Interviewer: What is the target, and where does the binder sit?

Designer: The target is a bacterial 6-phosphogluconolactonase. A nanobody is modelled against a patch of its loops and helix ends. Every structure and binding outcome here comes from computation rather than measurement.

Interviewer: The target sequence is: MTCRVQVSDTTEEAVRQAAEAIVRILRDAIEERGWASLALAGGRTPRPLYLQLAQSPYRTAVQWGWIEWFWSDERPVPPDHPDSNYRLAVETLFSRITPPASRIHRLLTELDPREAARLYEATIRRVFGVDPPGIPRFDLILLGMGADGHIASLFPGTAALEEQQRLVVANEVPQLQATRLTFTPPLLRAARAILVLVTGEEKAPAVRDALEGPMDPKRHPAHLLRQVDGQVLWILDRAAASQLISHRESCGSSQPNADLA

The starting nanobody is: QVQLVESGGGVVQPGRSLRLSCAASGFTFSSSHMGWYRQAPGKQRELVAYINNYENSTRYADSVKGRFTISRDNSKNTMYLQMNSLKPEDTAVYYCARIGYAAGELNYWGQGTQVTVSS

The predicted pose of the binder on its target:
């Protein structure tokens, strides 16, 4: 397990660094394994990232037709609703890079949320060719983080944090008086790479807790990322990193011990 | 138990053709991502041709594009690599692979079959 932290002076630079990392990870996966799996996030933070991926030099830097596209979470709204994570990707990214429709796997939010989650898990398993009890390994999962430390739609104190069998669930979120569709801890832990893009000063306390606080995923869901088998890359702007107590380029553990006797 | 057995390798002159076969057992072949890899002396193993599990979409390394064709016959649990217009730089051990996508799962490899292209 490798975990790294990268702090950029500005939001724009953080977004550029995220685009660079995404391109590298996807190209390596396609070259090594023939295709790449990518789970997208929603919200305000990834919008400029998707716009940048859709432009030069990134638009032509990846064979986008070899990506299988998923979402790590979704709001149970129609796919054309302003709150839809699918709609965000269509408007900012897919309209420009035009991936094959057969490789875009949105959550079927028209259905009952439990059925939508069940079918999404089946779709993931079919695309990966992985039957139970195996856990599919995404090449890349993109995440943001809420000011409360939630990732995907795994909110503090919610039942999905304790899921150990299913890959995708409908999570009841009392804080929002809403149901969310979300990847689960087993699916996140299995990923080959997770990129967490967090910008803005309002996130600074949660970033400090995620990287420096004592392990407590029930109260601080981003702590689950300490359990990821693959690599985790935190990309922050200076505002989001402003409350970090120590300078760091890696998470949790001390740096390589070259200067200590 | 996963088993992959390659055949069809040999020594040929430049410009000739060979067809490799991979007989598979011990897993659900029709739902598996499959590939041909090769390893030349002193080099790392590289993906040469890939075929997906549900659309039969194929991808090739630039060095073989237009010359090699991967295919599969799900009724016989067999994957093939048709290699045309062979060049000395194609000389390598060729491996059939079931590409693993589950946590803790490694790729499964055959024992390899030697292809040697020399005048």
């Amino acid at each position: 397990m490798t975990c790294r932290v990268q702090v950029s002076d500005t939001t724009e630079e953080a977004v550029r660094q995220a685009a660079e990392a995404i391109v590298r990870i996807l190209r390596d996966a396609i070259e090594e394994r023939g295709w790449a799996s990518l789970a997208l996030a929603g919200g305000r933070t990834p919008r400029p990232l998707y716009l940048q991926l859709a432009q030069s030099p990134y638009r032509t830097a990846v064979q986008w037709g070899w990506i299988e596209w998923f979402w790590s979470d979704e709001r149970p709204v129609p796919p054309d609703h302003p709150d839809s994570n699918y709609r965000l990707a269509v408007e900012t990214l897919f309209s420009r890079i035009t991936p094959p429709a057969s490789r875009i796997h949105r959550l079927l939010t028209e259905l009952d949320p439990r059925e939508a989650a069940r079918l999404y898990e089946a779709t993931i398993r079919r695309v990966f060719g992985v039957d139970p009890p195996g856990i599919p390994r995404f090449d890349l999962i993109l995440l943001g983080m809420g000011a409360d430390g939630h990732i995907a739609s795994l909110f503090p104190g919610t039942a999905a944090l304790e899921e150990q069998q299913r890959l995708v669930v409908a999570n009841e979120v009392p804080q929002l008086q809403a149901t969310r569709l979300t990847f689960t801890p087993p699916l996140l832990r299995a990923a080959r790479a997770i990129l967490v893009l967090v910008t803005g000063e309002e996130k600074a306390p949660a970033v400090r807790d995620a990287l420096e606080g004592p392990m407590d995923p029930k109260r601080h869901p981003a702590h689950l990322l300490r359990q990821v088998d693959g690599q985790v890359l935190w990309i922050l702007d200076r505002a989001a990193a402003s409350q970090l107590i120590s300078h760091r380029e890696s998470c949790g553990s001390s740096q390589p011990n070259a200067d200590l006797a | 138990q996963v088993q992959l057995v390659e055949s069809g390798g040999g020594v040929v002159q430049p410009g000739r053709s060979l067809r490799l076969s991979c007989a598979a057992s011990g897993f659900t072949f029709s739902s598996s991502h499959m590939g041909w890899y090769r390893q030349a002396p002193g080099k790392q193993r590289e993906l040469v041709a890939y075929i997906n599990n549900y659309e039969n979409s194929t991808r090739y390394a630039d060095s073989v594009k237009g010359r090699f064709t991967i295919s599969r016959d799900n009724s016989k649990n067999t994957m093939y690599l048709q290699m045309n217009s062979l060049k000395p730089e194609d000389t390598a051990v060729y491996y059939c692979a079931r590409i693993g996508y589950a946590a803790g799962e490694l790729n499964y490899w055959g024992q390899g079959t030697q292809v040697t292209v020399s005048s």

Numbering is sequential along each chain, and substitutions are always in the nanobody. What does Y50D do? In CDR2, Y50 rests against target G34 and W35 and hydrogen-bonds to W35.

Designer: Predicted binding is far weaker, with no reliable pose. A short, charged aspartate probably cannot replace the ring covering that tryptophan.

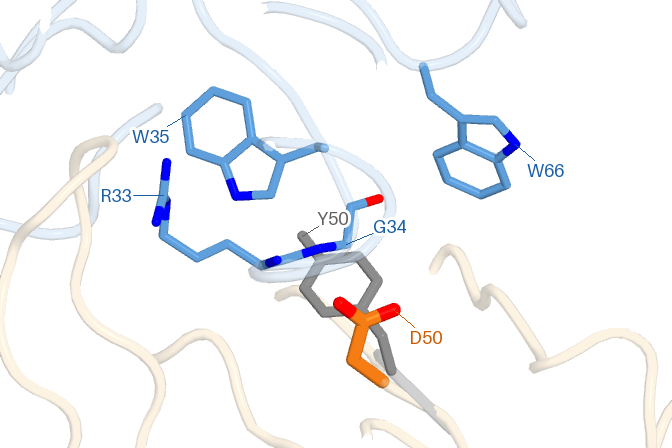
Y50D overlaid on the earlier pose, with the old side chain gray, the new one orange, and target R33, G34, W35 and W66 blue. Dashes in these pictures mark polar contacts in a single prediction; the discussion ignores those that don't recur across predictions.

Interviewer: And N53D? This CDR2 asparagine hydrogen-bonds to the backbone of target R126.

Designer: Computed binding goes down. D53 makes no lasting contact, and framework L47 loses its packing against target R33. Negative charge may be unwelcome beside backbone carbonyls.

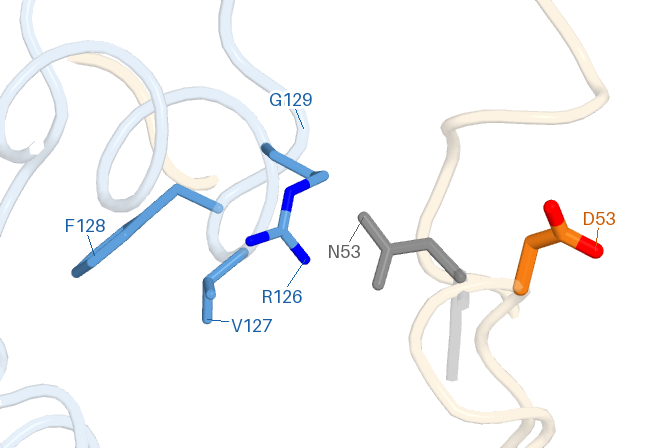
N53D beside target R126, V127, F128 and G129.

Interviewer: What about N52W, at a CDR2 residue that only grazes target R103?

Designer: Predicted affinity falls. W52 reaches target W35, but binder H33 loses its hydrogen bond there, and binder L47 and S57 lose packing. The bulky ring probably disturbs the surrounding fit.

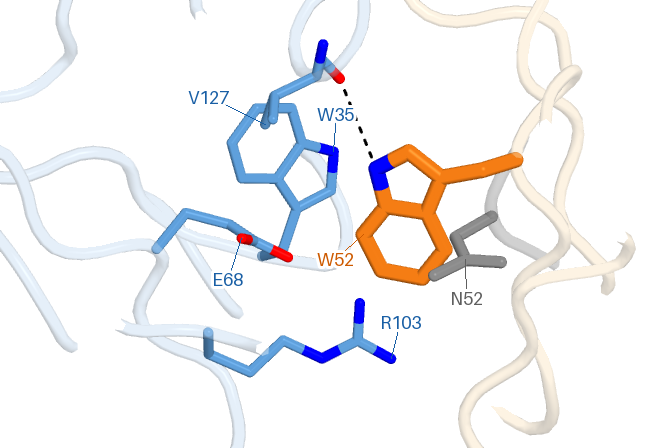
N52W with target W35, E68, R103 and V127.

Interviewer: In CDR3, A103 makes a backbone hydrogen bond with target I135 and touches R137. What happens with A103P?

Designer: It brings a large predicted loss and no dependable pose. Proline lacks an amide hydrogen and restricts the backbone, so it probably breaks that pairing.

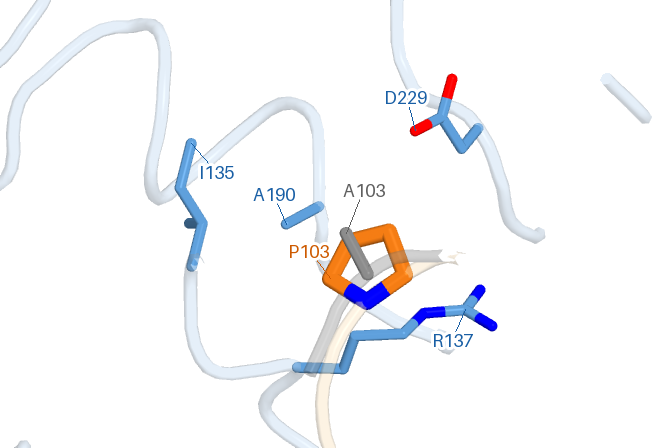
A103P near target I135, R137 and A190.

Interviewer: And Y101P? This CDR3 tyrosine lies against target R33, W35 and F128, hydrogen-bonds to W35 and the R33 backbone, and pairs backbones with R137.

Designer: That is predicted to destabilize the complex greatly, leaving the pose uncertain. It likely sacrifices both ring packing and backbone pairing. The starting design remains the current lead.

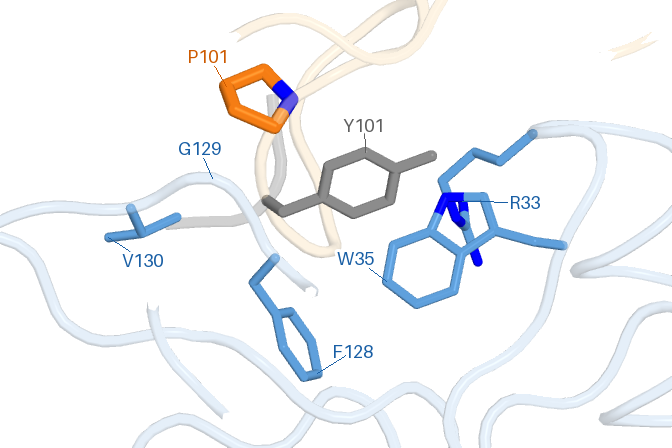
Y101P with target R33, W35 and F128.

Interviewer: How about N53Y+Y101F, changing both the asparagine at target R126 and that same tyrosine?

Designer: Predicted binding is stronger, and this variant becomes the current lead. Y53 keeps the bond to target R126 and adds packing against G129. F101 retains the ring contacts and backbone pairing without the hydroxyl's bonds. Binder H33 trades its bond to target W35 for one to the F128 backbone, while binder S57 leaves target W66. Added packing may help, but neither substitution can take sole credit.

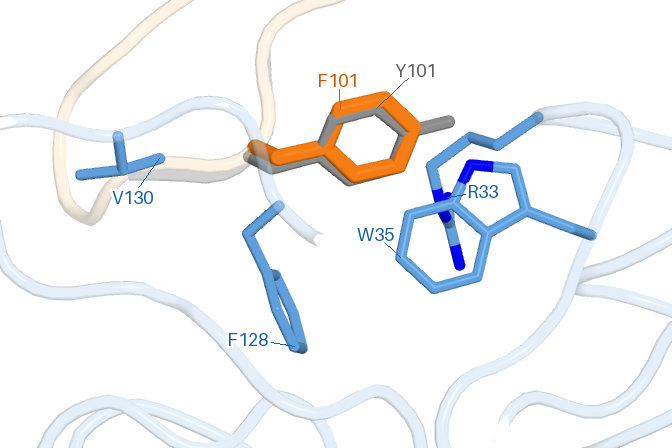
Y101F among target R33, W35, F128 and V130.

Interviewer: What does Y50L+I99V do? Y50 covers target G34 and W35, and I99 in CDR3 touches target R33.

Designer: Computed binding goes down sharply, and no convincing pose emerges. Losing the ring at 50 is a plausible cause, given Y50D, though the smaller valine could contribute.

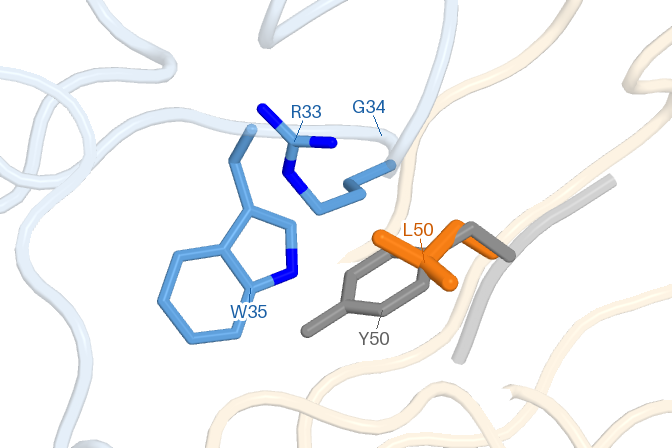
Y50L beside target R33, G34 and W35.

Interviewer: And E55D in CDR2? E55 starts out salt-bridged to target R103, but in the current lead it merely brushes S102.

Designer: Predicted affinity rises, so D55 is carried forward. It forms a salt bridge with target R103, suggesting that the shorter side chain positions the charge better.

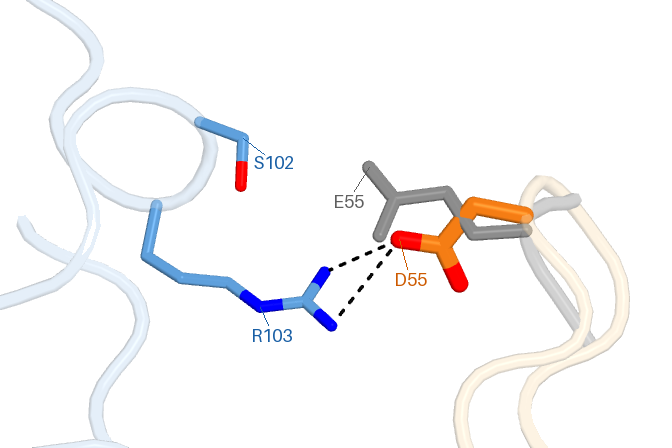
E55D with target S102 and R103.

Interviewer: What about Y54R+R59I, both in CDR2? Y54 hydrogen-bonds to target E68 and touches V127, while R59 lies against target G34 and W66.

Designer: The predicted loss is large, with no trustworthy pose. Isoleucine may lack the reach needed at 59, but this pair cannot separate the two effects.

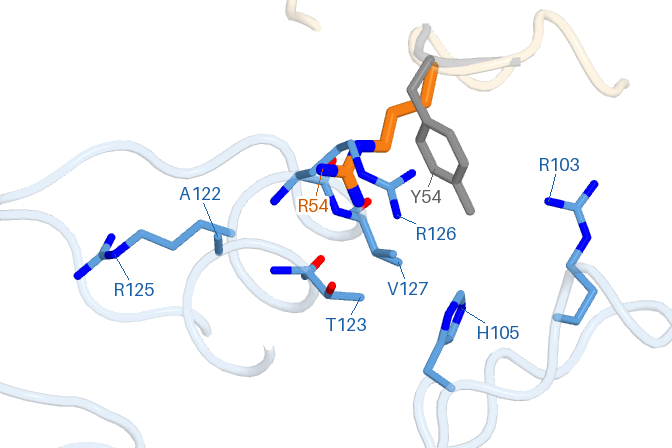
Y54R overlaid on the earlier pose, near target R103, H105, R126 and V127.

Interviewer: And Y54F+I99L, changing the tyrosine bonded to target E68 and the isoleucine against target R33?

Designer: Predicted binding is essentially unchanged, so the current lead stays. F54 loses the hydrogen bond but still touches target V127, and L99 still meets R33. The hydroxyl seems dispensable, at least in this combination.

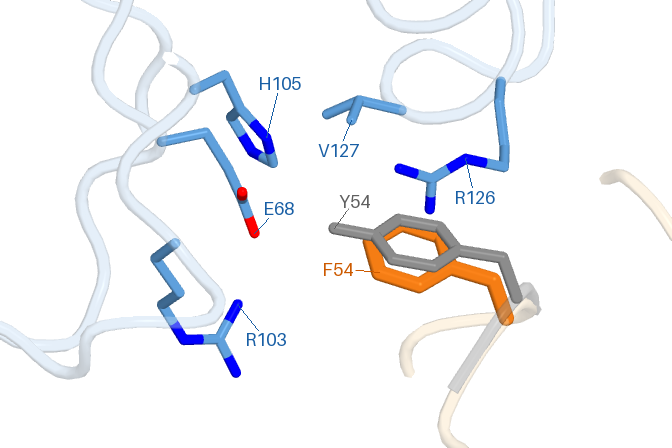
Y54F with target E68, R103, R126 and V127.

Interviewer: What happens with F101R, at the ring lying among target R33, W35 and F128?

Designer: Computed binding goes down. R101 keeps the backbone pairing and much of the packing, adding a salt bridge to target D139 and bonds to the R33 and W35 backbones. However, it puts positive charge near R33, and binder H33 loses its bond to target F128. Repulsion and the cost of burying a charge probably outweigh the additions.

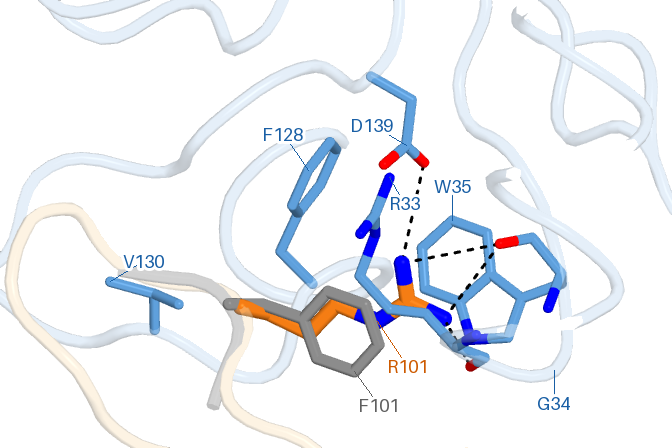
F101R among target R33, W35, F128 and D139.

Interviewer: How does R59S fare, replacing the arginine against target G34 and W66?

Designer: Predicted binding is weaker. Serine hydrogen-bonds to the G34 backbone and still touches W66, but it probably covers too little of that surface.

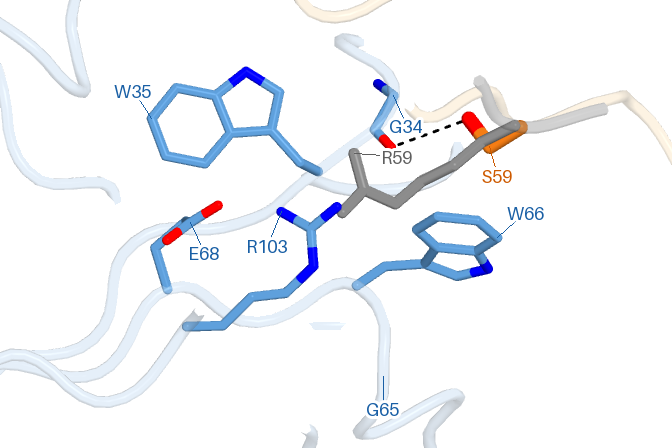
R59S beside target G34, W35 and W66.

Interviewer: And Y53P? Y53 bonds to the backbone of target R126 and rests on G129.

Designer: Predicted affinity holds about level, and the current lead keeps Y53. Proline has no persistent target contact, while binder H33 regains its bond to target W35. That may compensate, or the contacts at 53 may matter little.

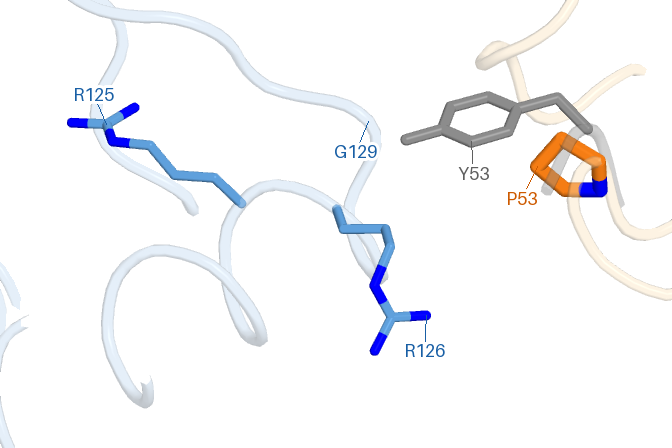
Y53P near target R125, R126 and G129.

Interviewer: What about I99Y, where isoleucine leans on target R33?

Designer: It is predicted to destabilize the complex. Tyrosine touches target E32 and R33 and hydrogen-bonds to E32, yet binder H33 loses its bond to target F128. The larger ring may shift the neighboring loops.

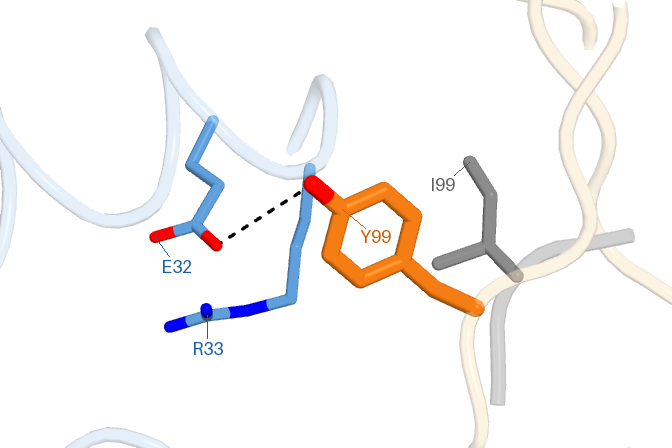
I99Y with target E32 and R33.

Interviewer: And Y54R alone, replacing the tyrosine that contacts target E68 and V127?

Designer: Computed binding goes up, making this the current lead. R54 forms a salt bridge with E68 and keeps the V127 contact, apparently outweighing the nearby positive charges of target R103 and R126. Binder R59 also gains bonds to the target's I30 and G34 backbones. This implicates R59I in the predicted loss from Y54R+R59I.

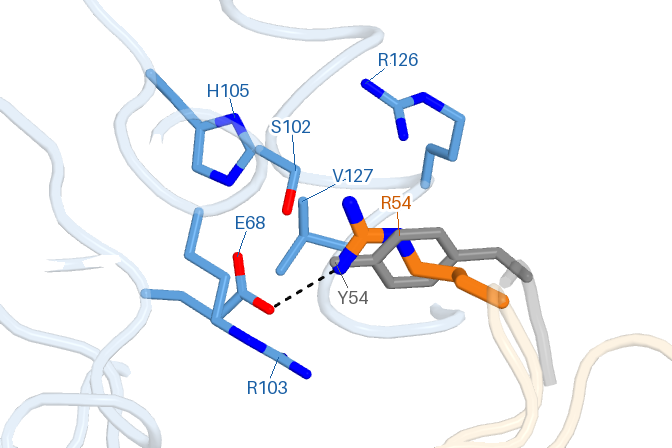
Y54R with target E68, R103, R126 and V127.

Interviewer: Which design is best overall?

Designer: The one carrying N53Y+Y54R+E55D+Y101F, with a confidently modelled interface and far stronger predicted binding than the start. Its sequence is: QVQLVESGGGVVQPGRSLRLSCAASGFTFSSSHMGWYRQAPGKQRELVAYINYRDNSTRYADSVKGRFTISRDNSKNTMYLQMNSLKPEDTAVYYCARIGFAAGELNYWGQGTQVTVSS

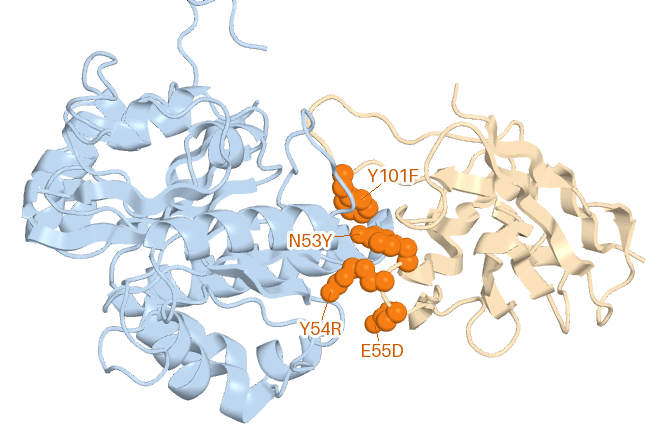
The final complex, with the target pale blue, the binder pale orange, and side chains that differ from the start as orange spheres.

Interviewer: What does this target want from a binder?

Designer: The predictions favor aromatic rings around target W35, with tyrosine at binder position 50 and phenylalanine sufficient at 101. They also favor a CDR3 backbone free to pair with target I135 and R137. In CDR2, they prefer matched charges, with R54 facing target E68 and D55 facing target R103, plus a long arginine at 59. A medium aliphatic side chain suits 99, while 53 accepts tyrosine or proline.

They disfavor proline at 101 or 103, aspartate at 50 or 53, arginine at 101, shorter residues at 59, and bulky rings at 52 or 99, even where those rings add contacts.